# Tracing changes in a minibinder against a TonB C-terminal domain-containing protein

The target was a TonB C-terminal domain-containing protein from Prevotella lacticifex.

Target sequence: MDIAATGSLLYDDDHVEIQPSYPGGVDAFRSTLYKMLKESYTNIISETETIEVTIVIEKDGTASNINVDCRNKGWIPYVIKAIKAMPKWNPGLNSDYDPVRVKYEIGNIIG

Starting binder sequence: SSEAMEYLLAFMPFYLDENRPELVAPYKNKDGTFTLSPEEKEKVFKKFAKLAKGKRKEILAWFYDNYSEKIAKEVEKLLDELLKEYN

In silico complex, binder last:
């Protein structure tokens, strides 16, 4: 059995036939995530702060390998909790229209 | 690694806040995060170790589900060392 057959292969988003998608687009994802964080915490995130997020979108549309780049590392588990509570993505598709794992840069969720 | 230790240390007050918020409420910043002095870290560690006893599988599932396998394996080693030290 080769490694590709086990589902371990990870695509960059510019190497898939159909990119992963989120209902309402990535802007809806960012704004929802930011709103969830604000509602869980007081008006604490400065407009000059950054919370940069990168995820792997799995074949079933779930998020994994969640990387959160922020100055206050205490945010990381709360960001992960929020992401996991959100609706699943539509997964990326290869040229055969089969679901594949895709590394997706969400970017800064603040603002 | 220092990265895995950082993630585990951030996880401890978060886990307590999720399961027994009264145990960490005095240390919680207005922003909902924790900035702990060395004394407060020791108190949080002791409380975490007590609550985490018997919960190893659940705690590791969080890391294996949400982080890379490499990081999760490093956290597993660190968690076992920390819990062993408490007992």
């Amino acid at each position: 059995m080769d490694i590709a057959a086990t589902g371990s292969l990870l695509y960059d988003d510019d190497h898939v036939e159909i990119q992963p998608s989120y209902p309402g687009g990535v802007d809806a994802f960012r704004s929802t995530l930011y709103k969830m964080l604000k509602e869980s915490y007081t008006n604490i995130i400065s407009e000059t702060e950054t919370i940069e997020v990168t995820i792997v979108i799995e074949k079933d549309g779930t998020a994994s390998n969640i990387n959160v780049d922020c100055r206050n590392k205490g945010w990381i588990p709360y960001v992960i909790k929020a992401i996991k509570a959100m609706p699943k993505w539509n997964p990326g598709l290869n040229s055969d229209y089969d679901p594949v794992r895709v590394k997706y840069e969400i970017g800064n969720i603040i603002g | 690694s220092s990265e895995a230790m950082e993630y585990l240390l951030a996880f401890m007050p978060f886990y307590l806040d999720e399961n027994r918020p009264e145990l960490v409420a005095p240390y919680k910043n207005k922003d909902g995060t924790f900035t702990l002095s060395p004394e407060e870290k020791e108190k949080v560690f002791k409380k975490f170790a007590k609550l985490a006893k018997g919960k190893r599988k659940e705690i590791l599932a969080w890391f294996y589900d949400n982080y890379s396998e490499k990081i999760a394996k490093e956290v597993e080693k660190l968690l076992d060392e920390l819990l062993k030290e408490y007992n």

Every structure and binding outcome below was predicted by computation, and none was measured.

## Trial 1: D31F, F34V and S68D

The starting design served as the first parent, and three of its loop residues were changed together. Binder D31 had grazed target Y41, T42, I44, N72 and W75, while binder F34 and S68 had brushed target Y78 and N65, respectively.

Against the target, the variant was predicted to perform far worse than the parent and was dropped. It could not be placed reliably on the target. The loops may have mattered more than their light contacts suggested, but no single change could be blamed.

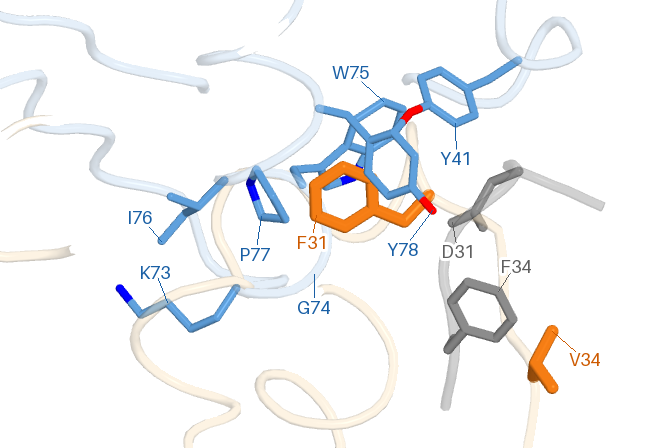
D31F and F34V overlaid on the parent's pose, with old side chains in gray, new ones in orange, and target residues including Y41, W75 and Y78 in blue. Each close-up shows one of several predicted models, with close polar atoms joined by dashes; the discussion ignores those that don't recur across predictions.

## Trial 2: F14E, E18Y and K30H

In the binder's first helix, F14 had rested against target P77, Y78 and K81, and E18 had formed a salt bridge with that lysine. Binder loop residue K30 had skimmed target T42 and I44.

Modeling suggested that, upon F14E, E18Y and K30H, the binder lost much of its affinity, so the parent stayed. No dependable arrangement of the complex emerged. Putting a carboxylate against a largely nonpolar patch while removing a salt bridge was a plausible cause, though the effects were not separated.

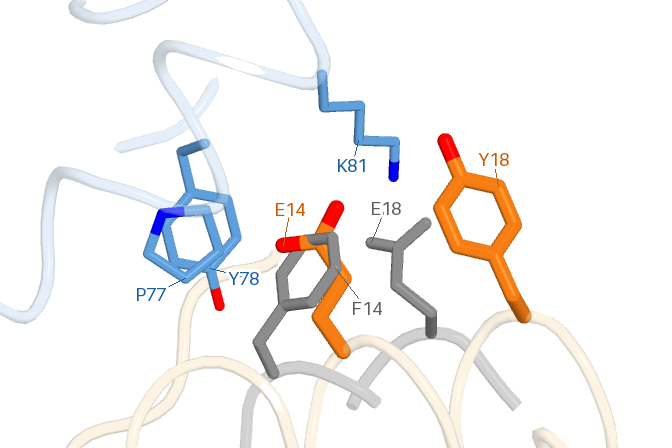
F14E and E18Y with target P77, Y78 and K81.

## Trial 3: P26K

P26K replaced a proline in the binder's second helix that had made no lasting contact with the target.

Relative to the parent, the change seemed to favor complex formation in the prediction, and it was carried forward. K26 did not engage the target either, and binder T33 lost its hydrogen bond to target N72, so the contacts did not explain the gain. Proline restricts the backbone, and its removal may have let the helix settle differently.

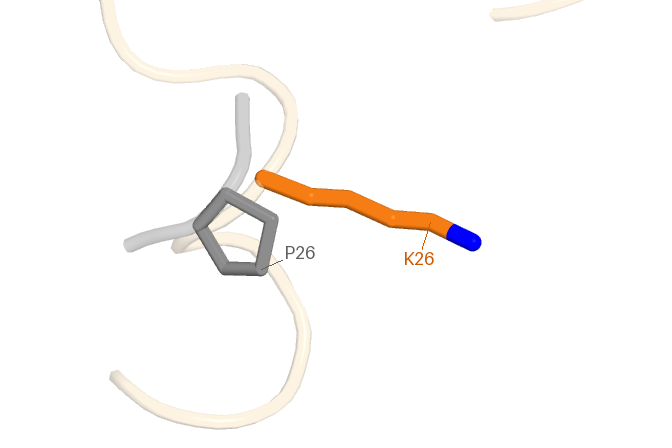
P26K, with no target residue near enough to be drawn.

## Trial 4: F14M

F14M put a flexible, nonpolar methionine in place of the binder ring that had lain against target P77, Y78 and K81.

The variant performed far worse than the parent in the model and was discarded. M14 still met target P77 and Y78 but no longer K81, and binder D17 lost its hydrogen bond to target Y78. Hydrophobic character alone was apparently insufficient, and the patch probably suited the particular size and shape of phenylalanine.

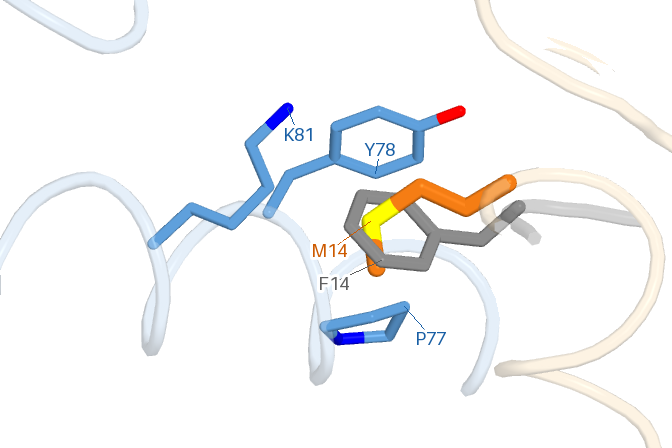
F14M beside target P77, Y78 and K81.

## Trial 5: E3L, A10V and G32D

In the binder's first helix, E3 had lacked a regular partner and A10 had sat against target P77. In the binder's loop, the backbone of G32 had hydrogen-bonded to target Y78.

Modeling suggested that these changes cost the binder a great deal of affinity, and none was kept. The variant's position on the target was uncertain. Valine may have crowded a space suited to alanine, or aspartate may have disfavored a backbone shape open to glycine.

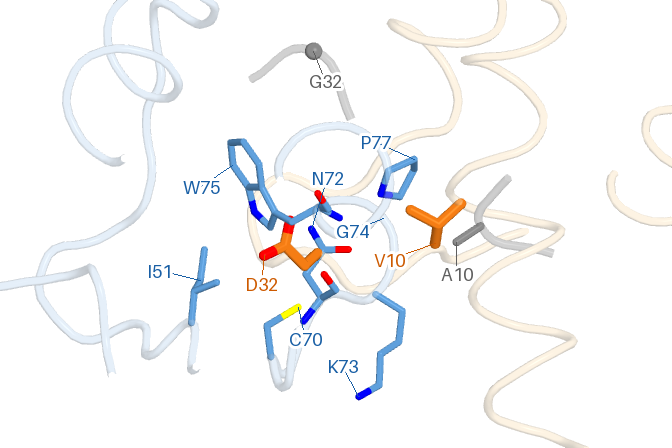
A10V and G32D overlaid on the parent's pose, with target residues including K73, G74, W75 and P77.

## Trial 6: E3D

E3D shortened an acidic side chain near the binder's N-terminus that had no persistent contact with the target.

Relative to the parent, it seemed to leave predicted complex formation unaffected and was not adopted. D3 also stayed free of the target, which probably explained the tolerance. Binder T33 regained its hydrogen bond to target N72 and met target G74, without evident benefit.

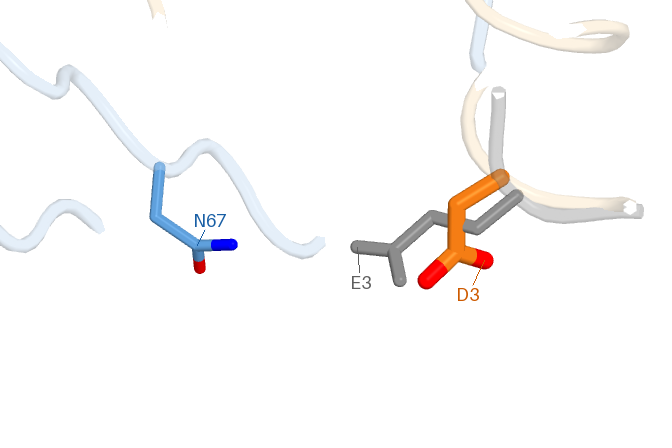
E3D with target N67.

## Trial 7: N66T

N66T altered the binder's fourth helix. N66 had formed backbone-to-backbone hydrogen bonds with target N65 and I66 and had leaned on target I80 and K84.

Against the target, the variant was predicted to perform on par with the parent, which was retained. T66 preserved those interactions, added packing against target I66 and hydrogen-bonded to target K84, while binder W62 lost touch with target K81. Bonds between backbones need no particular side chain, which may have made the position forgiving.

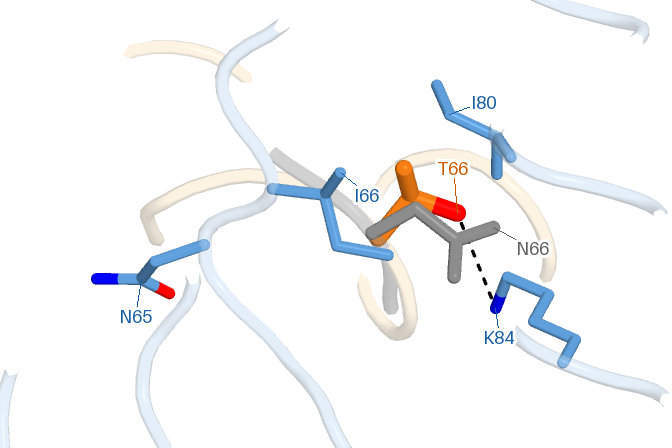
N66T among target N65, I66, I80 and K84.

## Trial 8: E6Y, Y7V and N66Y

In the binder's first helix, E6 had just reached target K73 and Y7 had pressed against target I76. Binder N66 had bonded to the backbone of target N65 and I66 and contacted target I80 and K84.

Modeling suggested that, upon E6Y, Y7V and N66Y, the binder retained its affinity, and the parent stood. Y6 lay against target K73 and I76, whereas V7 only grazed the latter. Y66 kept the old interactions and added packing against target I66, and binder T33 met target G74. The ring gained at position 6 may have offset the ring lost at position 7.

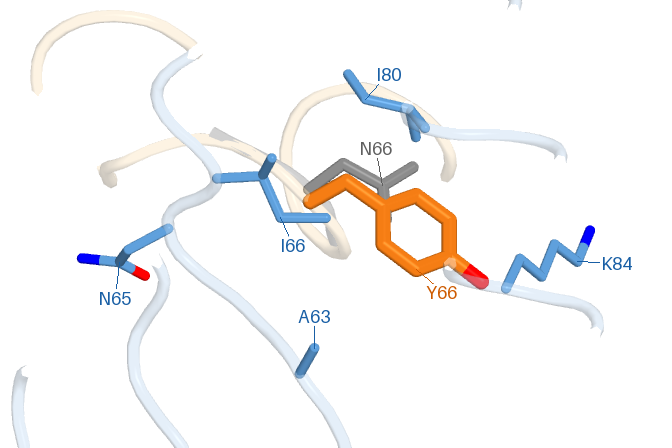
N66Y with target A63, N65, I66, I80 and K84.

## Trial 9: D17E, K30I and D31P

Binder D17, in the first helix, had hydrogen-bonded to target Y78. In the binder's loop, K30 had lightly touched target T42, and D31 had skimmed target Y41, N43 and W75.

Relative to the parent, the three changes seemed to strongly disfavor complex formation in the model and were rejected. With no trustworthy placement, the cause remained open. Proline could have distorted the loop, although the longer acid or the new isoleucine could also have contributed.

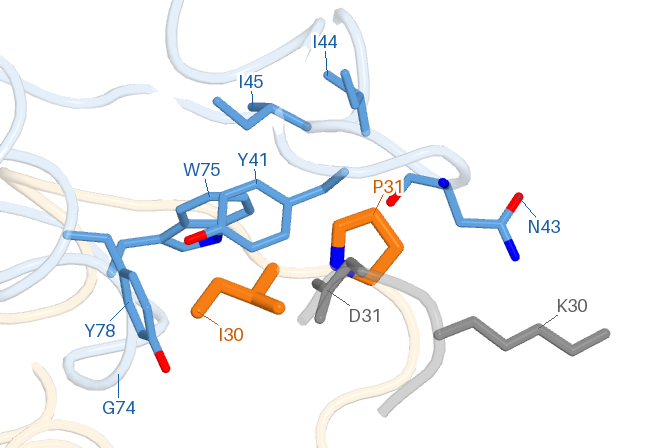
D31P and K30I overlaid on the parent's pose, with target residues including Y41, N43, I44 and W75.

## Trial 10: D17F, T33L and Y67H

Binder D17 had bonded to target Y78, while binder loop residues T33 and Y67 had rested on target W75 and I80, respectively.

The variant carrying D17F, T33L and Y67H was predicted to perform far worse than the parent and was set aside. It found no convincing position on the target. Bulkier nonpolar side chains at positions 17 and 33 may have fitted poorly, but this trial isolated none of the changes.

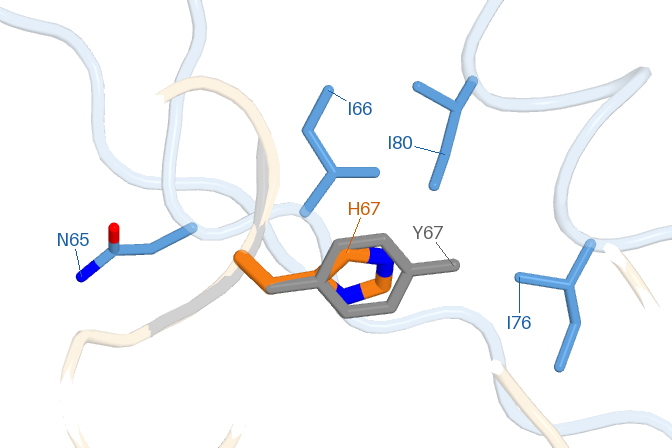
Y67H overlaid on the parent's pose, with target N65, I66, I76 and I80.

## Trial 11: F14W

F14W enlarged the binder's aromatic side chain that had covered target P77, Y78 and K81.

Modeling suggested a large loss of affinity, and phenylalanine stayed. W14 reached the same target residues and binder T33 gained contact with target G74, but the bond from binder D17 to target Y78 disappeared. The larger ring probably shifted the fit between the helices. Taken with F14M, this pointed to a requirement for shape beyond simply being nonpolar or aromatic.

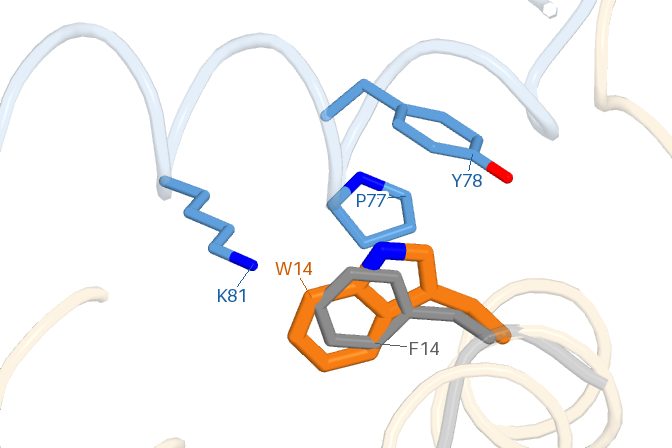
F14W beside target P77, Y78 and K81.

## Trial 12: D17S

D17S put a small, neutral serine in place of the binder aspartate that had hydrogen-bonded to target Y78.

Relative to the parent, predicted complex formation seemed unaffected, and the change was not kept. S17 only brushed target Y78, so the bond appeared dispensable. Its loss alone was therefore unlikely to explain the results of F14M and F14W.

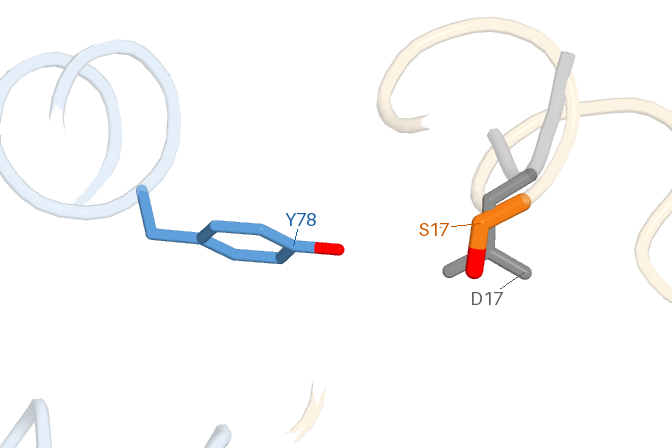
D17S with target Y78.

## Trial 13: F14I, D17P and K30R

Binder F14 had nestled against target P77, Y78 and K81, binder D17 had bonded to target Y78, and binder K30 had grazed target T42.

Against the target, the triple variant performed far worse than the parent in the prediction and was dropped. Its placement was too uncertain to interpret. Isoleucine probably could not replace the ring, and proline, lacking a backbone amide hydrogen, may have disrupted the first helix.

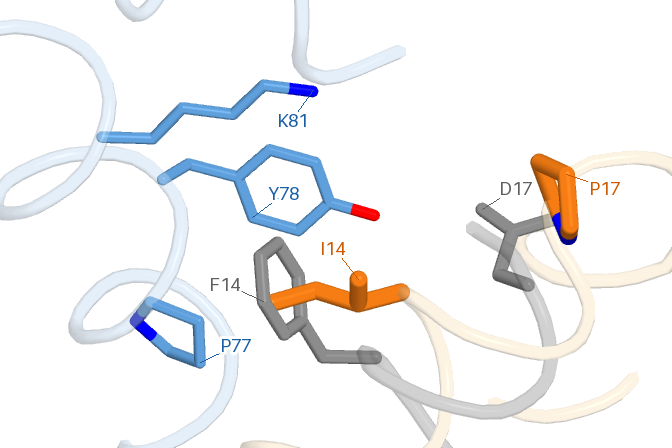
F14I and D17P with target P77, Y78 and K81.

## Trial 14: E6K

E6K reversed the charge of a binder residue in the first helix that had made only glancing contact with target K73.

Modeling suggested that the binder retained its affinity, and the parent remained. K6 had no consistent partner, while binder T33 recovered its hydrogen bond to target N72. Any attraction between the original glutamate and target K73 probably contributed little.

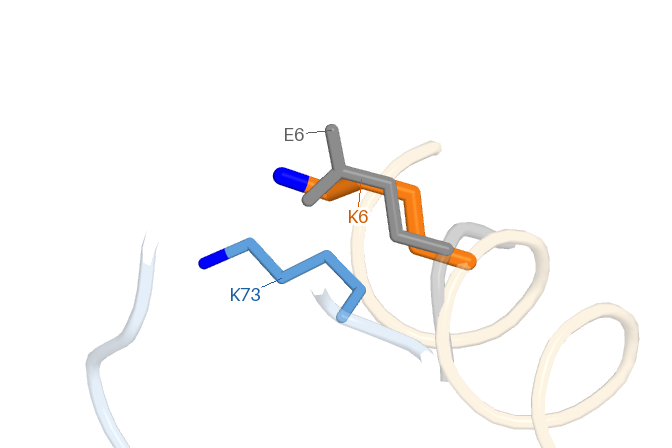
E6K with target K73.

## Trial 15: Y67H

Y67H, this time alone, put a smaller ring at the binder loop position that had leaned on target I80.

Relative to the parent, it seemed to make no difference to modeled complex formation and was not adopted. H67 still met target I80, suggesting that either ring sufficed. Binder Y7 gained a hydrogen bond to target N67, binder T33 reached target G74, and binder W62 parted from target K81. The loss in trial 10 thus probably depended on D17F, T33L or both.

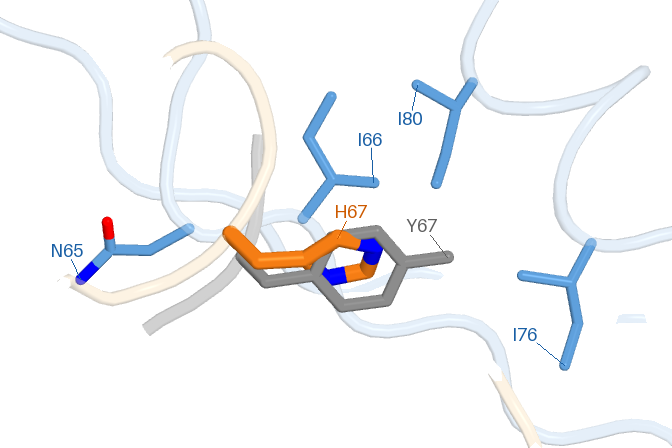
Y67H among target N65, I66, I76 and I80.

## Trial 16: D65E

D65E lengthened an acidic side chain in the binder's fourth helix that had skimmed target S64, N65 and K84.

The variant was predicted to perform better than the parent and replaced it, now carrying P26K and D65E. E65 made only faint contact with target S64 and K84, so the contacts offered no clear explanation. Its longer reach may have improved electrostatic attraction to that lysine.

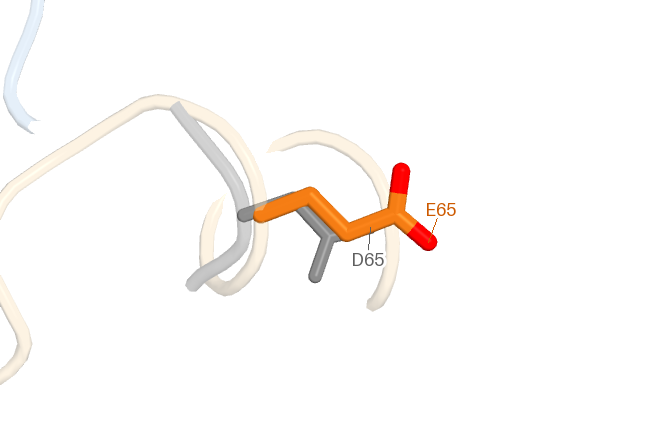
D65E, with no target residue close enough to be shown.

## Trial 17: P13L, D31T and K43E

Binder P13, in the first helix, and K43, in the third, had not regularly touched the target. Binder loop residue D31 had rested against target W75 in this parent.

Modeling suggested that, upon P13L, D31T and K43E, the binder gained affinity, and all three were carried forward. L13 grazed target Y78, T31 formed a backbone hydrogen bond to target T42, and E43 remained unengaged. Binder Y7 gained contact with target K73, while binder T33 left target W75. Binder N66 lost its backbone-to-backbone bonds with target N65 and I66, as binder E65 gained hydrogen bonds with target N65.

Such scattered shifts suggested that the binder had reseated itself. Removing a helical proline or adjusting the loop could have done this, but no change could be credited individually.

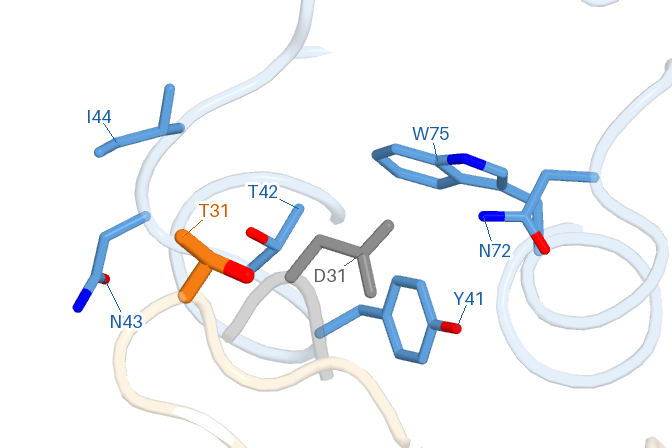
D31T with target Y41, T42, N43, I44, N72 and W75.

## Trial 18: E39S

E39S removed a charge from the binder's third helix, at a position without sustained target contact.

Relative to the parent, it seemed to leave predicted complex formation unaffected and was not kept. S39 likewise stayed out of the interface, the likely reason it mattered so little.

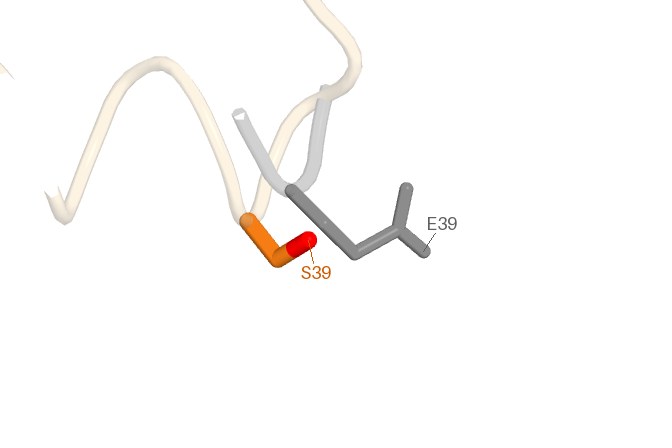
E39S, with no target residue near enough to appear.

## The final design and what the predictions favored

The best design came from trial 17 and combined P13L, P26K, D31T, K43E and D65E. It was predicted to perform far better than the starting binder, and its interface was modeled with confidence.

Final binder sequence: SSEAMEYLLAFMLFYLDENRPELVAKYKNKTGTFTLSPEEKEEVFKKFAKLAKGKRKEILAWFYENYSEKIAKEVEKLLDELLKEYN

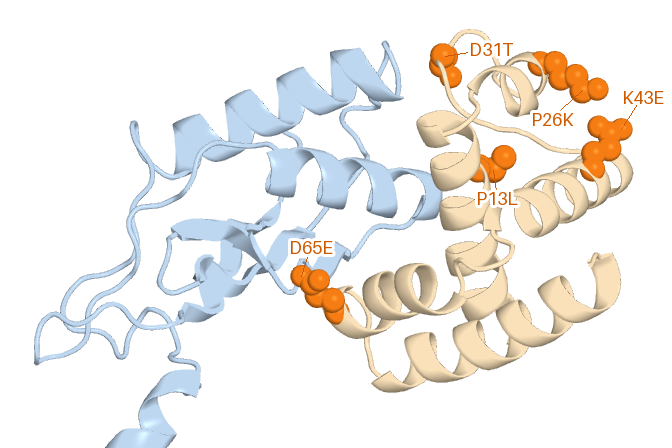
The whole final complex, with the target in pale blue, the binder in pale orange, and side chains that differ from the start as orange spheres.

The predictions favored aromatic side chains along the target's helical surface from K73 to K84. The clearest preference was for phenylalanine at binder position 14, against target P77, Y78 and K81. Around it, binder Y7 covered target K73 and I76, binder W62 covered target P77 and I80, and binder Y67 covered target I76 and I80. Position 67 also accepted histidine, and position 7 accepted valine in a variant with tyrosines at 6 and 66. W62 was never varied.

Acidic and small residues completed the favored interface. Binder E18 and E65 formed salt bridges with target K81 and K84, respectively, and glutamate was preferred to aspartate at 65. Hydrogen bonds linked binder D17 to target Y78, binder T31 to target T42, and binder E65 and N66 to target N65 and I66, although serine at 17 and threonine at 66 did about as well in an earlier parent. Binder A10 sat against target K73, and binder T33 against target Y41.

The predictions also favored designs without the helical prolines at binder positions 13 and 26, though only P26K was tested alone. They argued most directly against replacing F14, even with methionine or tryptophan. More tentatively, since the evidence came from combined changes, they disfavored proline or a bulky ring at position 17 and extensive remodeling of the binder loop from 30 to 34.